Mutating a nanobody against a Mor transcription activator domain

The target was a Mor transcription activator domain-containing protein from Bacteroidales: MKVHEILAFNKELLEKLYSAGLNTSDFLHVDLYNEYARLKRDGLKKAYIVSFLSDQYSMSERKVYQVISKMERSV

The starting binder was a 116-residue nanobody: EVQLVESGGGQVETGGSLRLSCQASGSVDSIRFMAWFRQRPGKEREFVATIQTSSGRTTYGSSVKGRFTISRDNAKSTVYLQMNSLKPEDTAVYYCYASMRYGSSWGQGTQVTVSS

Modelled complex:
Amino acid sequence: MKVHEILAFNKELLEKLYSAGLNTSDFLHVDLYNEYARLKRDGLKKAYIVSFLSDQYSMSERKVYQVISKMERSV
Amino acid sequence: EVQLVESGGGQVETGGSLRLSCQASGSVDSIRFMAWFRQRPGKEREFVATIQTSSGRTTYGSSVKGRFTISRDNAKSTVYLQMNSLKPEDTAVYYCYASMRYGSSWGQGTQVTVSS
Repeated sequence: MKVHEILAFNKELLEKLYSAGLNTSDFLHVDLYNEYARLKRDGLKKAYIVSFLSDQYSMSERKVYQVISKMERSV
Repeated sequence: EVQLVESGGGQVETGGSLRLSCQASGSVDSIRFMAWFRQRPGKEREFVATIQTSSGRTTYGSSVKGRFTISRDNAKSTVYLQMNSLKPEDTAVYYCYASMRYGSSWGQGTQVTVSS
């Protein structure tokens, strides 16, 4: 698939992401967020979850907090 | 899918000790951490201790820190909870918990009763 084809196929979605200030690379964090949400629901404390995800995804704790905040934004 | 079976619960006097075990089976290589929770009579379920499978890092709830020790046999996907200096307030059903990337599993629970 050529670049112009994948962009054309997804144009409406890409426009929505752009208007919301989202990068396409943000999709890489959806699994992290889903794991956070589940662990929070299961009763683990946020500080522990952030430390655990920091290790699992090789991110700083600051970055993990930023990812969680961004994923919870409404668009 | 992961199944968890607790054992080692029972009755003990104040100041005594018990060792709980939790055996994981099924897709055990998918487990990222294991934990113990407990539910005291009339209370909501609360966190007790956790251990990460890769790093071995442990974390404890404030009410049990210094008295309880979580450990894991990495080769067998079994976790233990050594409970020392037990108090009547530790009376609860203790649940084993395992977290995987896409889900979690709970054991059926084992009763611990600490008598005065």

The site was largely helical. Target residues L39, L44, Y48 and F52 formed a hydrophobic patch, flanked by the charged D31, E35, R38, D42, K45 and D55. Numbering runs sequentially along each chain, not by an antibody scheme. All structures and binding effects described here were computed, and none was measured. Each step was compared with the parent sequence, the best design up to that point.

The first mutation, F33V in CDR1, made predicted binding far weaker. The binder's F33 had rested against target L39, L44, Y48 and F52. With valine, no reliable pose emerged, perhaps because so small a side chain left the patch unfilled.

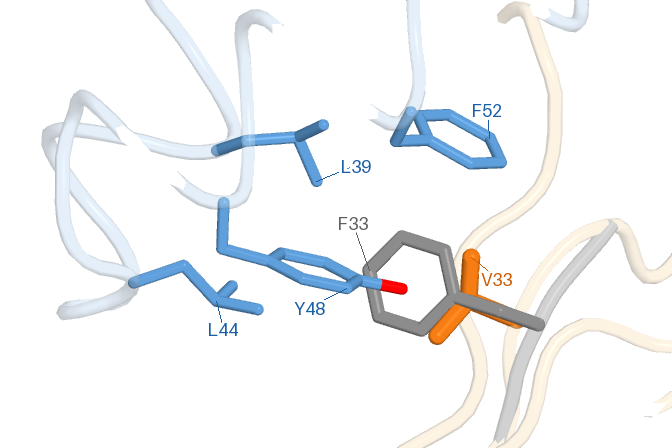
F33V overlaid on the parent's pose near target L39, L44, Y48 and F52, with the old side chain gray, the new one orange and target residues blue. In every panel, a dashed line is a polar contact in that particular model; the discussion ignores those that don't recur across predictions.

Q52T in CDR2 strengthened predicted binding. Glutamine had packed against target F52, whereas threonine only grazed it, so the contacts did not explain the gain. Q52T entered the parent sequence.

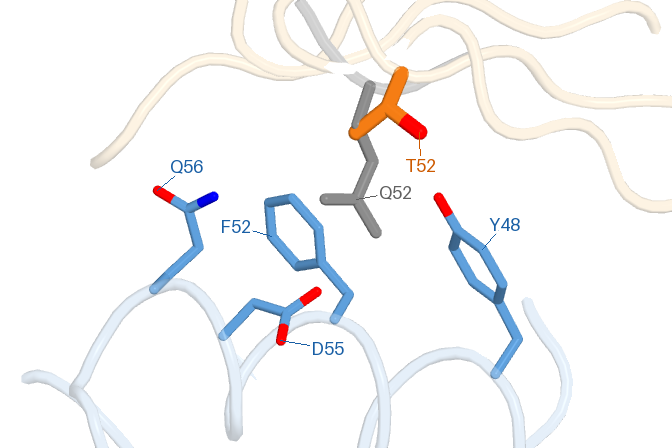
Q52T beside target Y48, F52, D55 and Q56.

With R101H in CDR3, predicted binding was weaker. Arginine had formed a salt bridge with target D31. Histidine kept the backbone hydrogen bond to target R38 and hydrogen-bonded to E35, but this mostly neutral side chain probably made a poorer partner for an acidic surface.

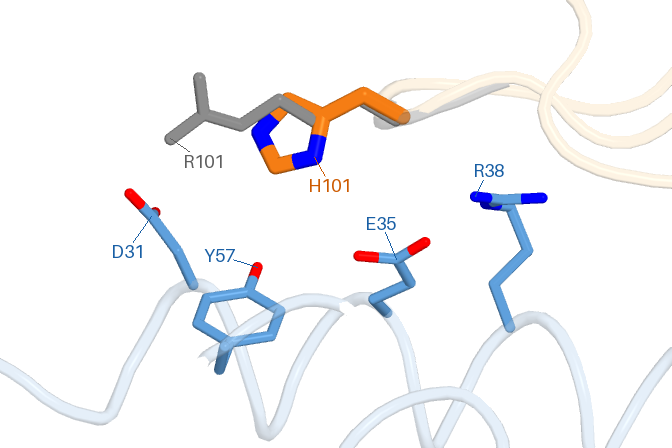
R101H among target D31, E35, R38 and Y57.

S104N, also in CDR3, weakened predicted binding. Both serine and asparagine hydrogen-bonded to target D42, and the binder's R57 gained a hydrogen bond to target S51. The contacts offered no clear cause for the decline.

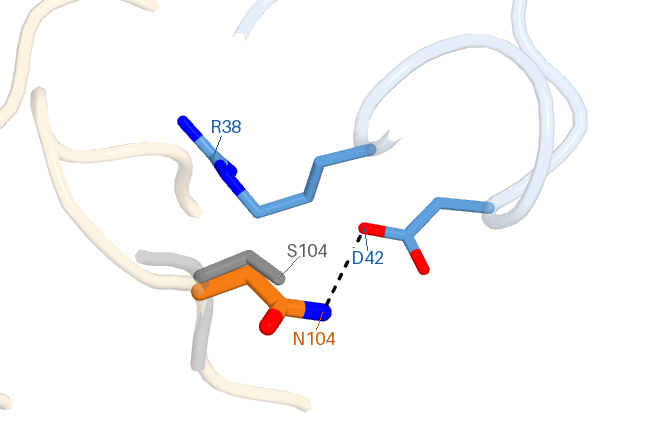
S104N next to target R38 and D42.

F33Y left predicted binding far weaker. Tyrosine still touched target L39 and F52 but lost L44 and Y48. The binder's R32 lost its packing on target F52 and its Y97 shifted from L44 to L39, while its Y102 gained contact with D31. The added hydroxyl may have fitted poorly in a nonpolar space, unsettling its neighbours.

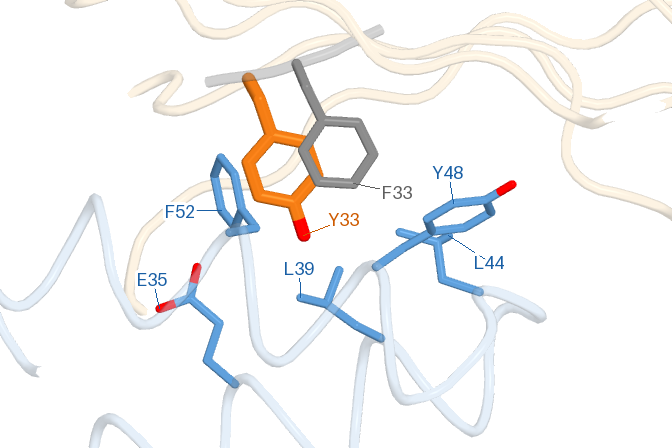
F33Y with target E35, L39, L44, Y48 and F52.

Predicted binding also fell with R101I. The backbone hydrogen bond to target R38 survived, since it did not depend on the side chain, but isoleucine could not replace the salt bridge to D31. This again suggested that the positive charge was useful.

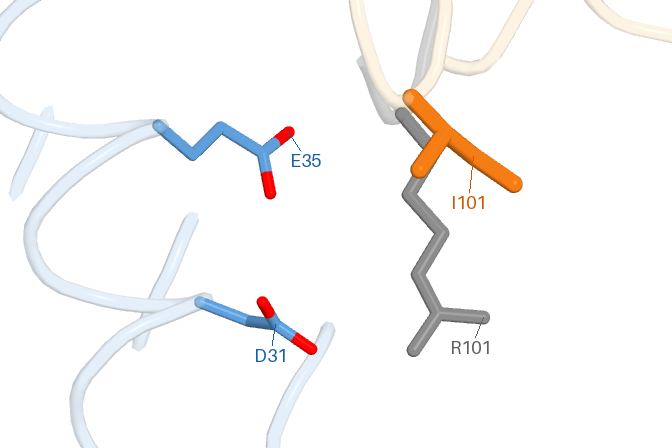
R101I near target D31 and E35.

Y97E, at the base of CDR3, made predicted binding much weaker. Tyrosine had hydrogen-bonded to target D42 and packed against both D42 and L44. The variant had no dependable pose, plausibly because it removed the ring and brought a negative charge toward an aspartate.

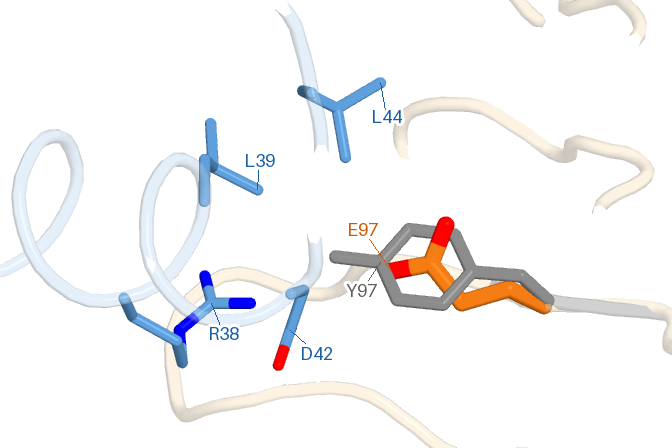
Y97E overlaid on the parent's pose near target R38, L39, D42 and L44.

F33I gave stronger predicted binding and was carried forward alongside Q52T. Isoleucine held on to target L39, L44 and F52, though not Y48, and the binder's R57 gained a hydrogen bond to target S51. An aromatic ring was thus dispensable here. Isoleucine, fully nonpolar and one carbon larger than valine, probably fitted the patch more comfortably.

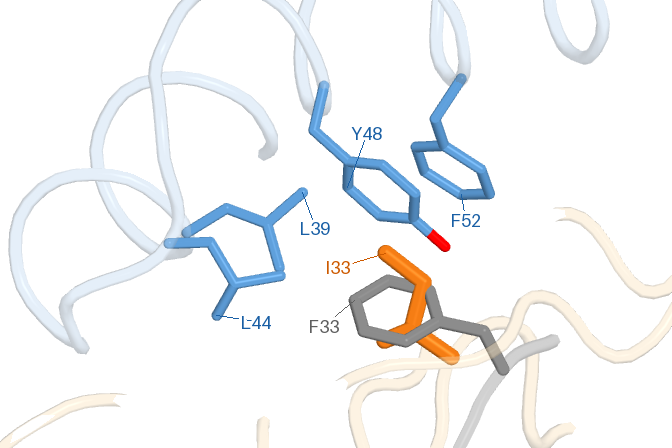
F33I against target L39, L44, Y48 and F52.

The CDR2 mutation T50H weakened predicted binding. Threonine and histidine both packed against target Y48, so the contacts left the result unexplained, although the larger ring may have been harder to accommodate.

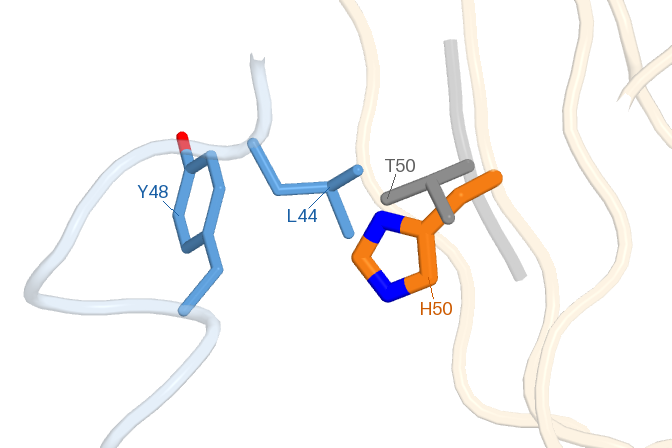
T50H beside target L44 and Y48.

R57F in CDR2 left predicted binding about the same, and the parent sequence stood. In the parent, arginine hydrogen-bonded to target S51 and, through a backbone bond, to Y48. Phenylalanine kept the backbone bond and packed on both residues, apparently an even trade of polar for nonpolar contact.

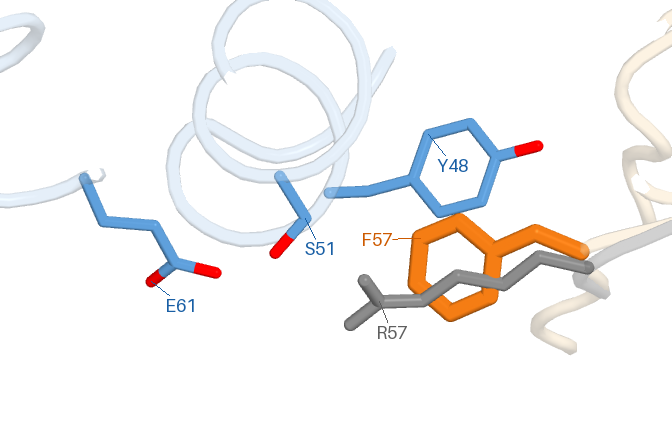
R57F near target Y48, S51 and E61.

Combining R57F, M100Q and R101H produced no real change in predicted binding. The binder's F57 packed as before, and Q100 preserved methionine's backbone hydrogen bond to target R38. H101 gave up arginine's salt bridge to target D31 and hydrogen bond to Y57, bonding to E35 instead. R101H had been unfavorable alone in an earlier parent, so its cost may have depended on its surroundings. None of these mutations was kept.

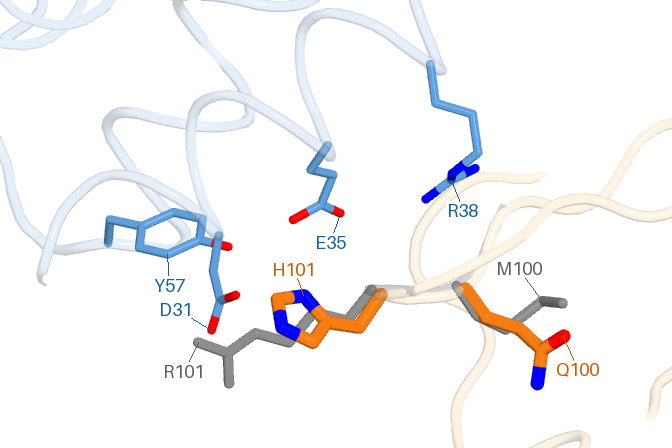
R101H and M100Q with target D31, E35, R38 and Y57.

Y97E, tried in the parent that now carried F33I, again made predicted binding far weaker. This time a pose was available, with glutamate close to the like charge of target D42 and without tyrosine's hydrogen bond or L44 contact. The binder's I33, F37 and S104 also lost contacts with target L44, G43 and D42, respectively, although its R101 gained packing on Y57. Repulsion seemed to have loosened the surrounding interface.

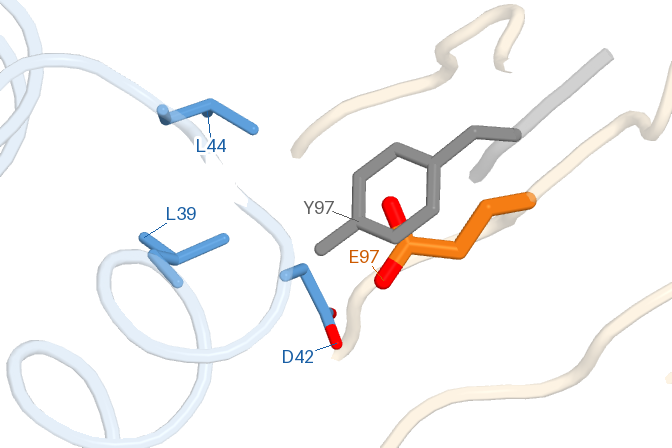
Y97E beside target L39, D42 and L44.

Predicted binding weakened with I33V. Valine retained target F52 but no longer reached L39 or L44. The loss of a single carbon was enough, supporting the idea that this position needed sufficient length to span the patch.

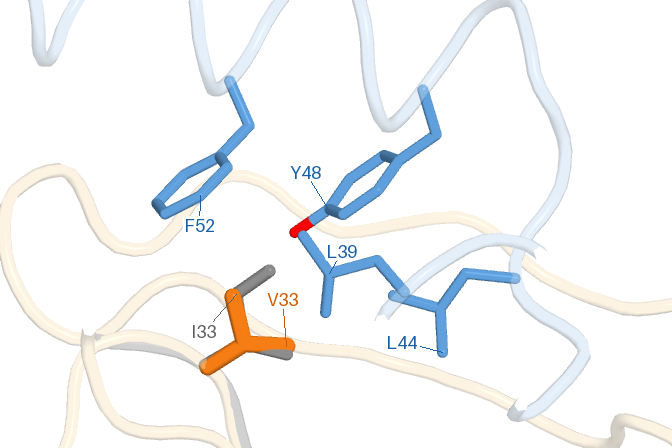
I33V facing target L39, L44, Y48 and F52.

A step with Y97H, R101K and Y102I gave weaker predicted binding. H97 kept its hold on target D42 but lost L44. K101 preserved the D31 salt bridge and the R38 backbone bond but lost the hydrogen bond to target Y57. I102 only brushed R38, whereas tyrosine had packed on and hydrogen-bonded to D31. The decline could not be assigned to any one mutation.

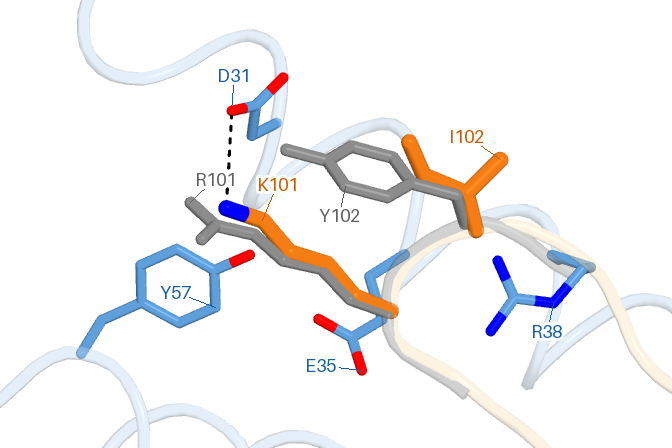
R101K and Y102I near target D31, E35, R38 and Y57.

Y102H alone left predicted binding essentially unchanged and was not adopted. Histidine gave up tyrosine's contacts with target D31 and made only glancing contact with R38. Those tyrosine contacts therefore appeared to contribute little, which hinted that the preceding decline had other sources.

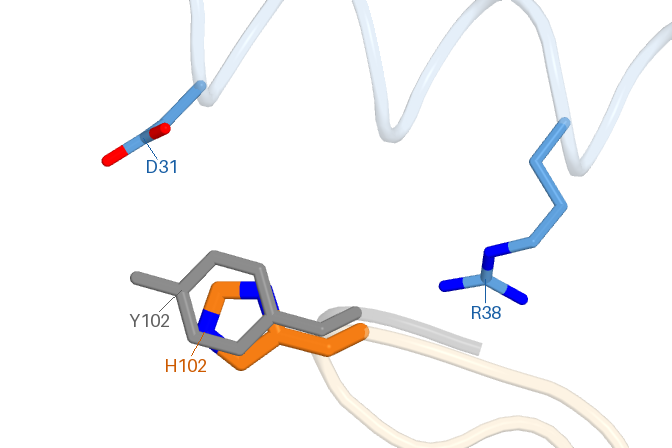
Y102H with target D31 and R38.

S54R, R57Q and S104T together held predicted binding level, so the parent sequence remained. R54 exchanged serine's hydrogen bond to target Q56 for a salt bridge with D55, and Q57 maintained the bonds to Y48 and S51. T104 packed on target R38 in place of bonding to D42, and the binder's F37, G103 and W106 lost contacts with target G43, R38 and D42, respectively. Gains and losses may have cancelled.

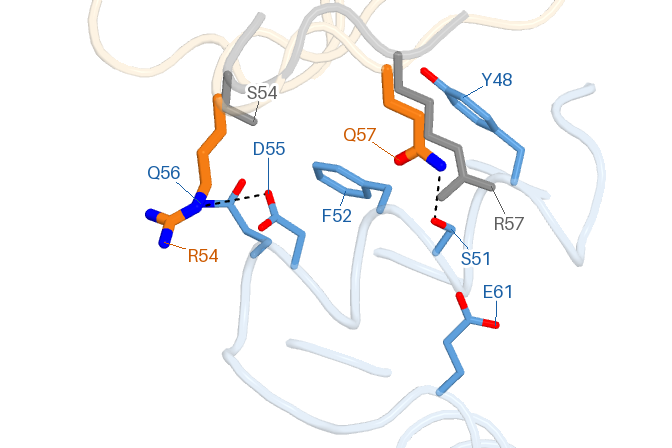
R57Q and S54R near target Y48, S51, F52, D55 and Q56.

With T59D, M100Q and G103Q, predicted binding became stronger, and all three were kept. D59 in CDR2 still packed on target Y48 and added a salt bridge to K45. Q100 and Q103 retained the backbone hydrogen bonds to target R38, while the binder's T50 and S104 gained hydrogen bonds to Y48 and R38, respectively. The new charge pair was a plausible contributor, but no variant isolated it.

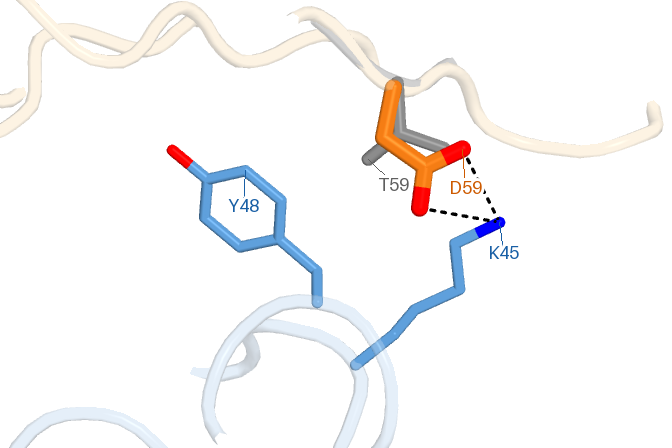
T59D beside target K45 and Y48.

The best design overall carried F33I, Q52T, T59D, M100Q and G103Q. Its predicted binding was far stronger than that of the starting nanobody, and its interface was modelled with confidence.

Its sequence was: EVQLVESGGGQVETGGSLRLSCQASGSVDSIRIMAWFRQRPGKEREFVATITTSSGRTDYGSSVKGRFTISRDNAKSTVYLQMNSLKPEDTAVYYCYASQRYQSSWGQGTQVTVSS

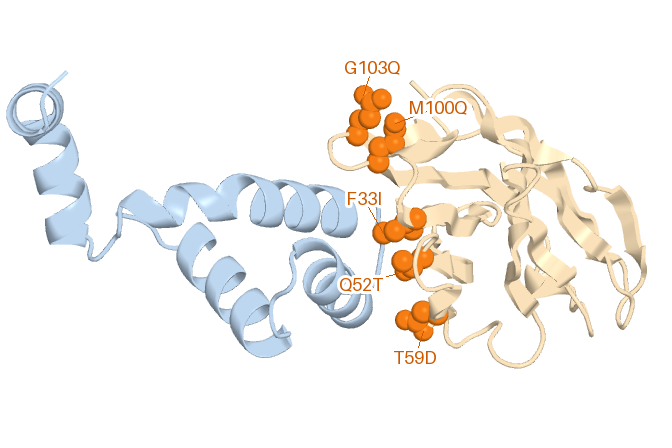
The whole final complex, with the target pale blue, the binder pale orange and the side chains that differ from the start as orange spheres.

The predictions favored a binder that covered the target's hydrophobic patch and matched the charges around it. Binder position 33 needed a nonpolar side chain able to reach target L39, L44 and F52. Isoleucine did best, while the shorter valine and the hydroxyl-bearing tyrosine were ones to avoid. Framework residues F37, F47 and W106 extended the packing along target D42 to K45. Around target Y48, threonine was preferred at binder positions 50 and 52, and aspartate at 59 supplied a partner for K45 as part of a favorable combination.

In CDR3, the predictions favored tyrosine at 97 and serine at 104 as hydrogen-bond donors to target D42, and strongly disfavored a negative charge at 97. Target R38 was held by the binder's S99 and S104 and by backbone bonds at 100, 101 and 103. Arginine was the safer choice at 101, near the acidic target residues D31 and E35, although its salt bridge was absent from the final model, where the binder's R32 still paired with E35. Binder positions 57 and 102 appeared more forgiving, accepting phenylalanine and histidine, respectively, with little change in predicted binding.